# A minibinder against a histidine kinase from an unclassified Pseudomonas

Target, possibly a single domain of the kinase: MPLKHSNQQLFENLESAALTLDWAAADILRIASGLVVAGKTDEAEDLMEICQNIRAEVELIQALADEQQSSGA

Starting binder: MKLVKLSEEEAEEALEEAEELMEYLKKLGVDPDDPNNKDYGYQMHFKDGYGYIEVKIDGKIIILFVVEDGIYLAVEN

Predicted complex (target, then binder):
Amino acid sequence: MPLKHSNQQLFENLESAALTLDWAAADILRIASGLVVAGKTDEAEDLMEICQNIRAEVELIQALADEQQSSGA
Amino acid sequence: MKLVKLSEEEAEEALEEAEELMEYLKKLGVDPDDPNNKDYGYQMHFKDGYGYIEVKIDGKIIILFVVEDGIYLAVEN
Repeated sequence: MPLKHSNQQLFENLESAALTLDWAAADILRIASGLVVAGKTDEAEDLMEICQNIRAEVELIQALADEQQSSGA
Repeated sequence: MKLVKLSEEEAEEALEEAEELMEYLKKLGVDPDDPNNKDYGYQMHFKDGYGYIEVKIDGKIIILFVVEDGIYLAVEN
């Protein structure tokens, strides 16, 4: 079987991955709020860093998705 | 990110700003319950009066944690 996908399928896969990561970042933010309520601010700051890193990767993935859609195959 | 505890005055101002931004989004017709609004929106989660607020407008992001001893602002390192 071919190991490559069409540009449209690659675009859809990249967008799906970005959405999944966006949801994970939101869940991490919700969990971080629970840690702050519990007085565990050091742990909350660790989660906020992870959330920021995930959101930065989402931006990169979305840029790659845009390149795949515009470049054609 | 770092959490910075706001003074009492800073916390009041931050909550007022967040409320103003949410009212502005409502006037634009942004549905606060629609998680797919990517250009504008907010997310909130509260349990027993404590939680967080996140507001996004035109690339500006404000994150506040509302807890028993006050309000913490999330800032970049």

All structures and binding outcomes described here were predicted by computer, and none was measured.

## The second helix

Variant 1, K38L/I63T, was predicted to boost binding and became the working design. On the binder's second helix, Lys38 had only grazed target Gln62, whereas Leu38 rested against both Gln62 and Asp22 of the target. On the fourth strand, Thr63 gave up Ile63's packing with target Met48, keeping only faint contact. Better helix packing may have outweighed that loss, but neither edit was tested alone.

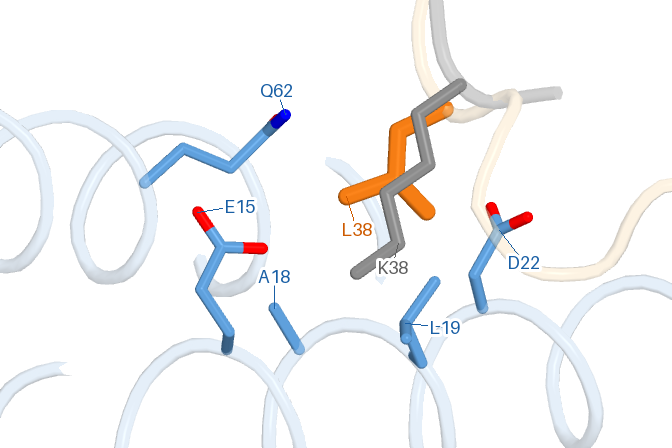
K38L near target Leu19, Asp22 and Gln62, with the old binder laid onto the new pose, the old side chain gray, the new one orange and target residues blue. In every panel, a dashed line is a polar contact in that particular model; only those that persist from model to model count as bonds in the text.

Variant 2, N36S/N37S/D39R, was superior by the score and was carried forward. Ser36 brushed target Leu19 as Asn36 had, and the other two helix positions made no stable contact before or after. Elsewhere, binder Ile61 gained packing with target Arg55, so the benefit may have been indirect.

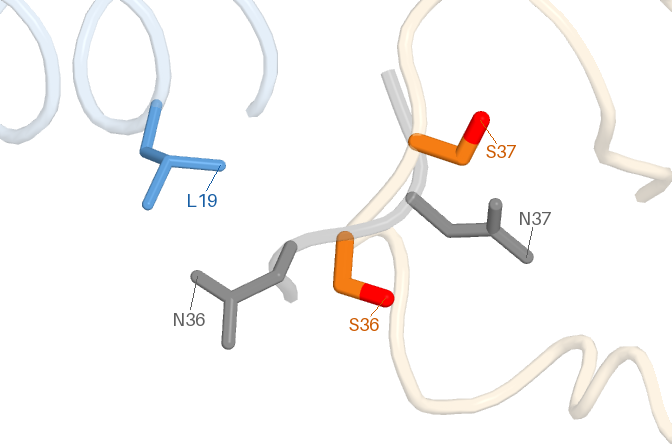
N36S and N37S with target Leu19.

## The ends of the chain

Variant 3, L3T/E76Y, was strongly disfavored by the calculation and was dropped. Leu3, on the binder's first strand, had held target Glu45 through packing and a backbone hydrogen bond, while binder Glu76 lay against target Gln52. The variant could not be placed reliably on the target, and the cause could have been either edit.

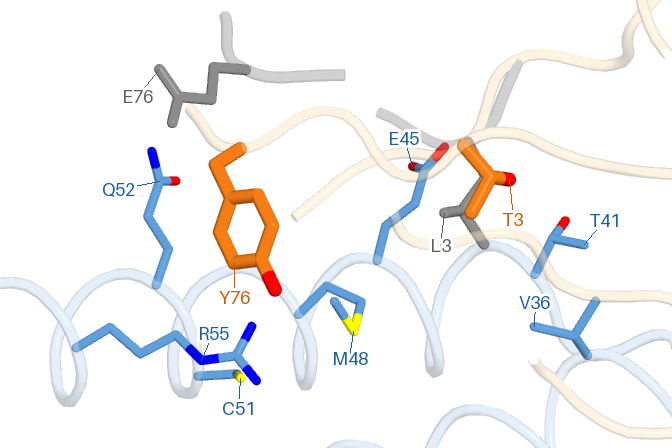
L3T/E76Y laid onto the earlier pose, near target Thr41, Glu45, Met48 and Gln52.

With variant 4, L3V/Y72E, predicted affinity fell sharply, and the working design stood. Again no dependable pose emerged. Valine shortened the side chain beside target Glu45, and glutamate put a charge on the fifth strand, where Tyr72 had skimmed the target's nonpolar Val36. Either could have been costly.

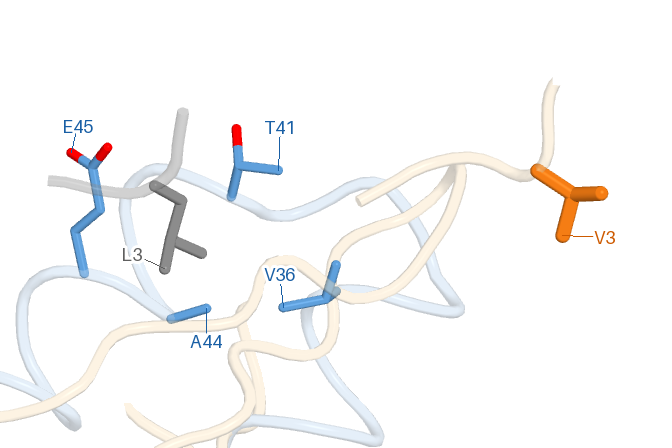
L3V laid onto the earlier pose, near target Thr41, Ala44 and Glu45.

## The middle of the sheet

Variant 5, Y52F, was predicted to be harmful and was set aside. On the third strand, phenylalanine covered target Leu29, Arg30 and Ser33 just as tyrosine had. Binder His45 gained contact with target Arg30, but binder Met1 and Phe65 lost target Glu49 and Leu29, respectively. The hydroxyl may suit this partly polar patch, although no hydrogen bond was seen to explain it.

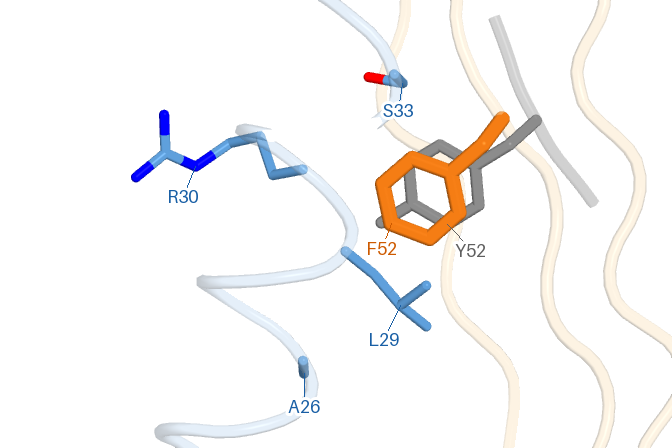
Y52F with target Leu29, Arg30 and Ser33.

Variant 6, F65Y, was far inferior by the score and was not kept. Phe65, on the binder's fourth strand, had nestled among target Leu29, Ala32, Ser33, Val36 and Met48. With tyrosine the binding arrangement became uncertain, plausibly because a hydroxyl is hard to fit and bury in such a largely nonpolar site.

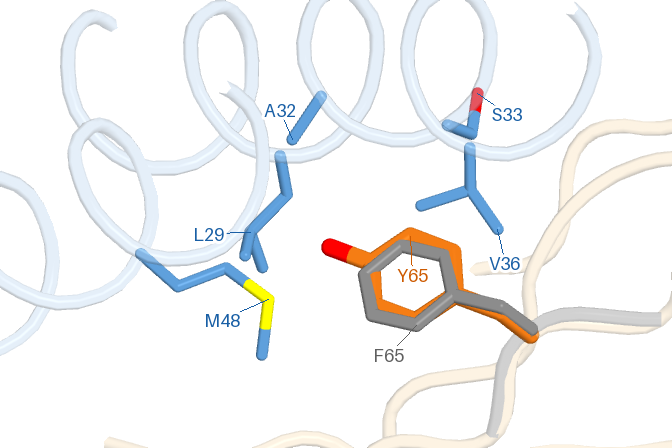
F65Y with target Leu29, Ala32, Ser33, Val36 and Met48.

Variant 7, E54I, was predicted to diminish binding greatly and was rejected. Glu54, on the binder's third strand, had lain against target Leu29 and formed a salt bridge with target Arg55. Isoleucine preserved only the packing, which suggested that the charge pair mattered.

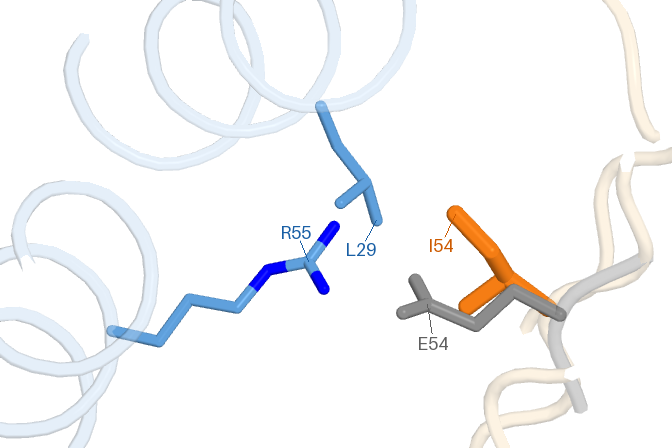
E54I with target Leu29 and Arg55.

Variant 8, G51V/I61V/F65D, was heavily disfavored by the calculation and was discarded. No trustworthy pose remained. Aspartate in the nonpolar site of binder Phe65 was a likely culprit, but the other edits also enlarged a loop glycine near target Ser33 and Val37 and trimmed a side chain touching target Arg55.

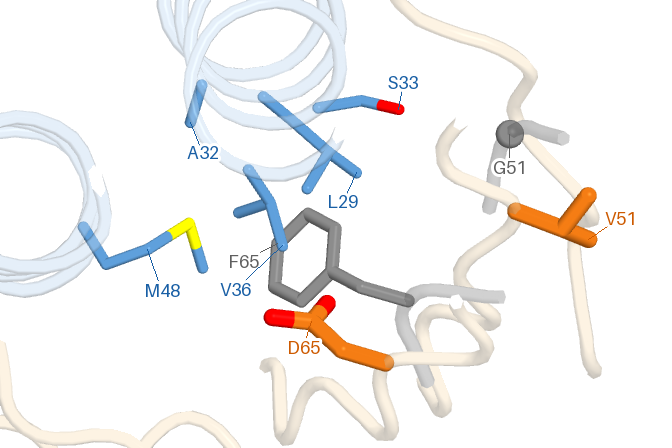
G51V and F65D laid onto the earlier pose, near target Leu29, Ser33, Val36 and Met48.

Variant 9, G41V, lowered predicted affinity and was dropped. Neither residue at this second-strand position consistently touched the target. Binder Pro35 and His45 gained packing with target Leu19 and Arg30, while binder Tyr50 and Ile61 lost target Val37 and Arg55. The added bulk may have altered how the binder sat.

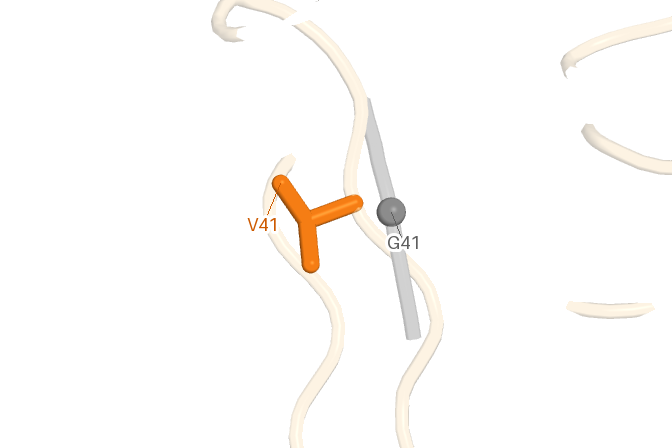
G41V, with no target residue close enough to draw.

Variant 10, F65V, was predicted to be very harmful and was abandoned. The binder no longer had a well-defined placement. Valine is nonpolar but probably too short to span target Leu29, Val36 and Met48 as the ring had, so hydrophobicity alone seemed insufficient.

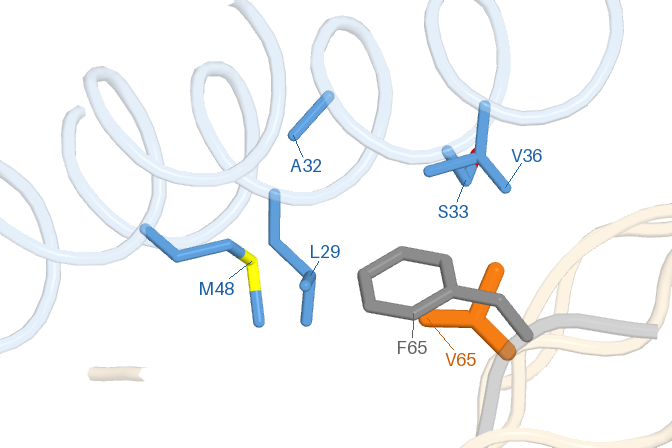
F65V with target Leu29, Ala32, Ser33, Val36 and Met48.

## Loops and neighboring strands

Variant 11, Y50Q, was predicted to be helpful and became the working design. Glutamine in this loop leaned on target Val37 as tyrosine had, so the contact did not require a ring. Binder Tyr72 gained packing with target Val36, a possible source of the benefit, although binder Lys56 also came near the like-charged target Arg55.

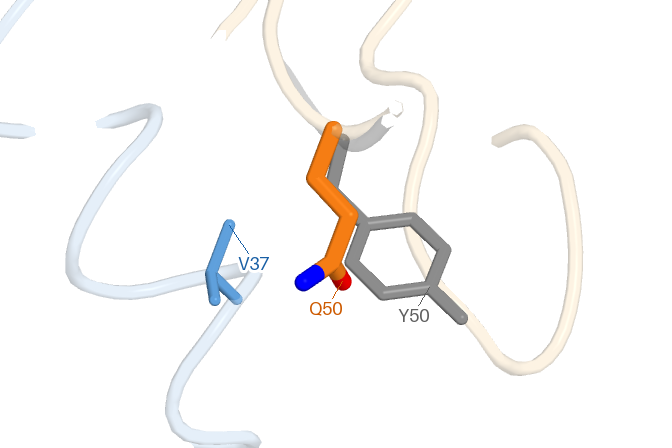
Y50Q with target Val37.

Variant 12, E54W, was inferior by the score and was not retained. Tryptophan packed against target Leu29 and Arg55 but could not form the salt bridge. Binder Gln43 gained hydrogen bonds to target Asp22 and Arg55, while binder Met1, Pro35 and Leu38 each lost some packing. The new contacts may have partly compensated, making the setback smaller than with isoleucine.

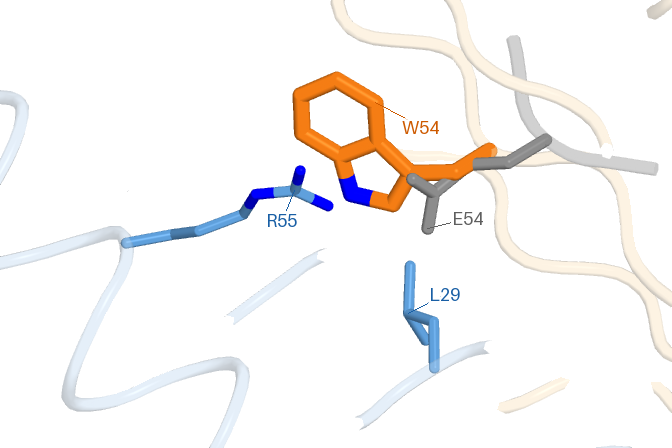
E54W with target Leu29 and Arg55.

In variant 13, L3S/Q50N, predicted affinity fell steeply, and neither edit was kept. Both shortened side chains that had met the target, at Glu45 and Val37 respectively, and no reliable pose was found. Suspicion again fell on losing binder Leu3, though it was never replaced alone.

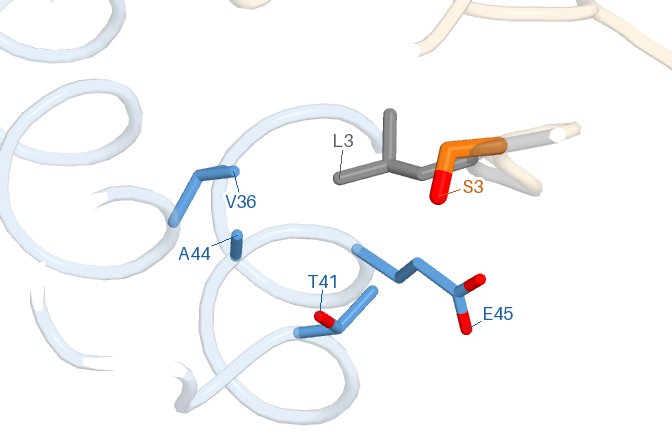
L3S laid onto the earlier pose, near target Thr41, Ala44 and Glu45.

Variant 14, S36Q/Y52A/F65L, was disfavored by the calculation and was set aside. Of the former aromatic contacts, Ala52 kept only target Leu29, and Leu65 only target Ala32 and Met48. The binder shifted, with its Gln36, Leu38 and Arg39 reaching target Leu19, Arg55 and Gln62, respectively. These helix contacts apparently did not make up for the missing rings.

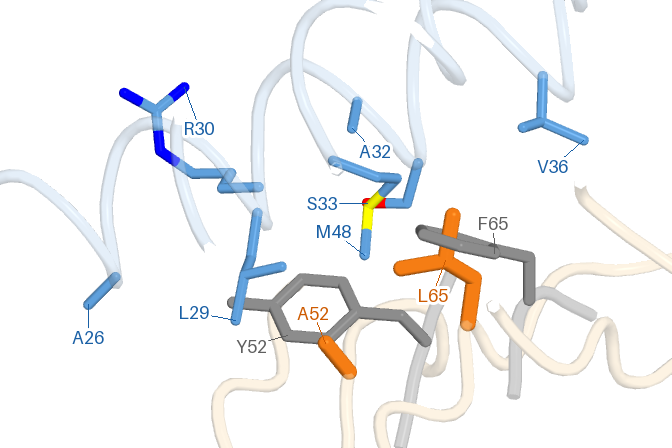
Y52A and F65L with target Leu29, Arg30, Ala32, Ser33 and Met48.

Variant 15, E76A, was favored by the calculation and was carried forward. In the binder's terminal loop, Glu76 had packed against target Gln52 and hydrogen-bonded to it, whereas alanine hardly reached it. The contacts did not explain the gain, although removing a negative charge near an acidic target surface may have helped.

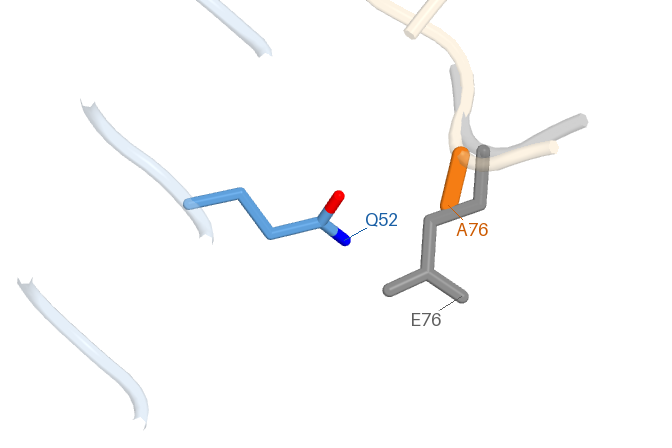
E76A with target Gln52.

## The third strand and second helix

Variant 16, E54L, was predicted to diminish binding severely and was rejected. Like isoleucine, leucine kept target Leu29 and lost the salt bridge to target Arg55. Binder Arg39 also lost a salt bridge it had by then formed with target Asp22, and binder Leu38 traded target Trp23 for Val58 and Gln62. Nonpolar packing again seemed a poor substitute for paired charges.

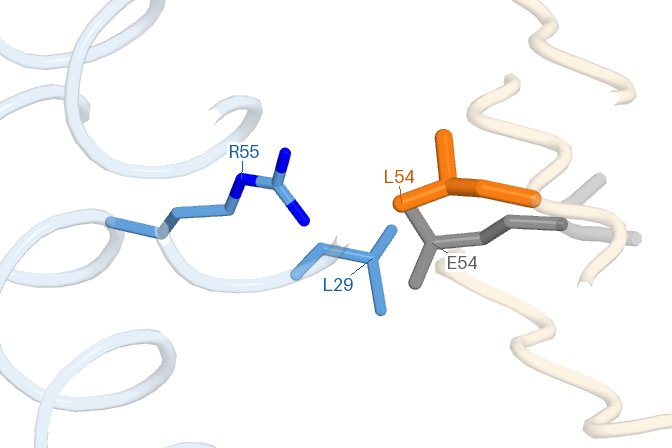
E54L with target Leu29 and Arg55.

Variant 17, L38K/Y52F, was inferior by the score, leaving the working design unchanged. Lys38 exchanged leucine's packing against target Asp22 and Trp23 for contact with target Gln62 and a salt bridge to target Asp66. Binder Arg39 lost target Asp22 and Val58, while Phe52 kept tyrosine's contacts. Since Y52F had been disfavored alone, the lysine's share was unclear.

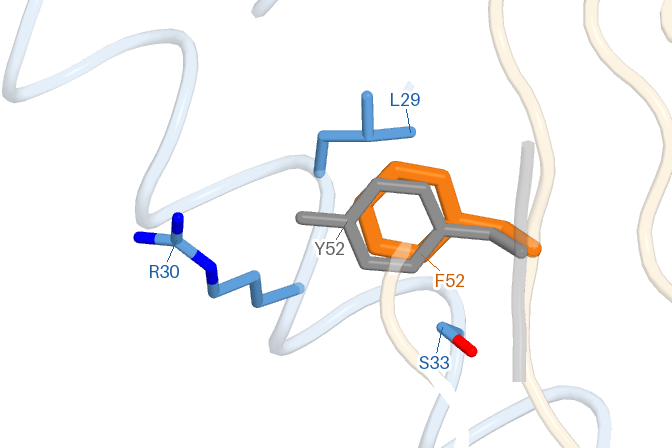
Y52F beside target Leu29, Arg30 and Ser33.

## The whole interface

The best design was variant 15, which carried N36S/N37S/K38L/D39R/Y50Q/I63T/E76A. It was far superior to the start by the score, and its interface was predicted with confidence.

Final binder: MKLVKLSEEEAEEALEEAEELMEYLKKLGVDPDDPSSLRYGYQMHFKDGQGYIEVKIDGKIITLFVVEDGIYLAVAN

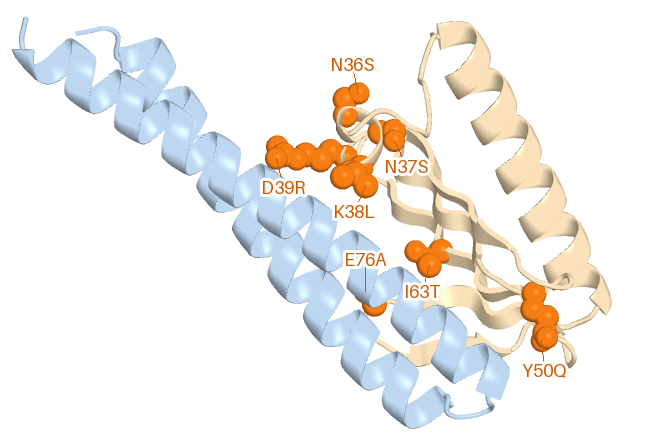
The final complex, with the target pale blue, the binder pale orange and side chains that differ from the start as orange spheres.

The predictions favored a binder sheet that laid two aromatic residues against the target's helices: Phe65 in the nonpolar site around target Ala32, Val36 and Met48, and Tyr52 over target Leu29, Arg30 and Ser33. The two ring types were not interchangeable. Beside them, binder Glu54 paired with target Arg55 and was preferred to every nonpolar replacement tried.

Around this core, the favored design kept Leu3 against target Glu45 and Val67 against target Val36 and Val37. Its helix placed Leu38 on target Asp22 and Trp23 and paired Arg39 with that same aspartate, though neither edit was isolated. At the binder's edges, the calculation preferred glutamine to tyrosine at position 50 and alanine to glutamate at position 76.

The predictions argued against a smaller or more polar residue at binder position 65, losing the hydroxyl at 52 or the charge at 54, and putting valine in place of Gly41. Less certainly, they also argued against shortening the binder's Leu3.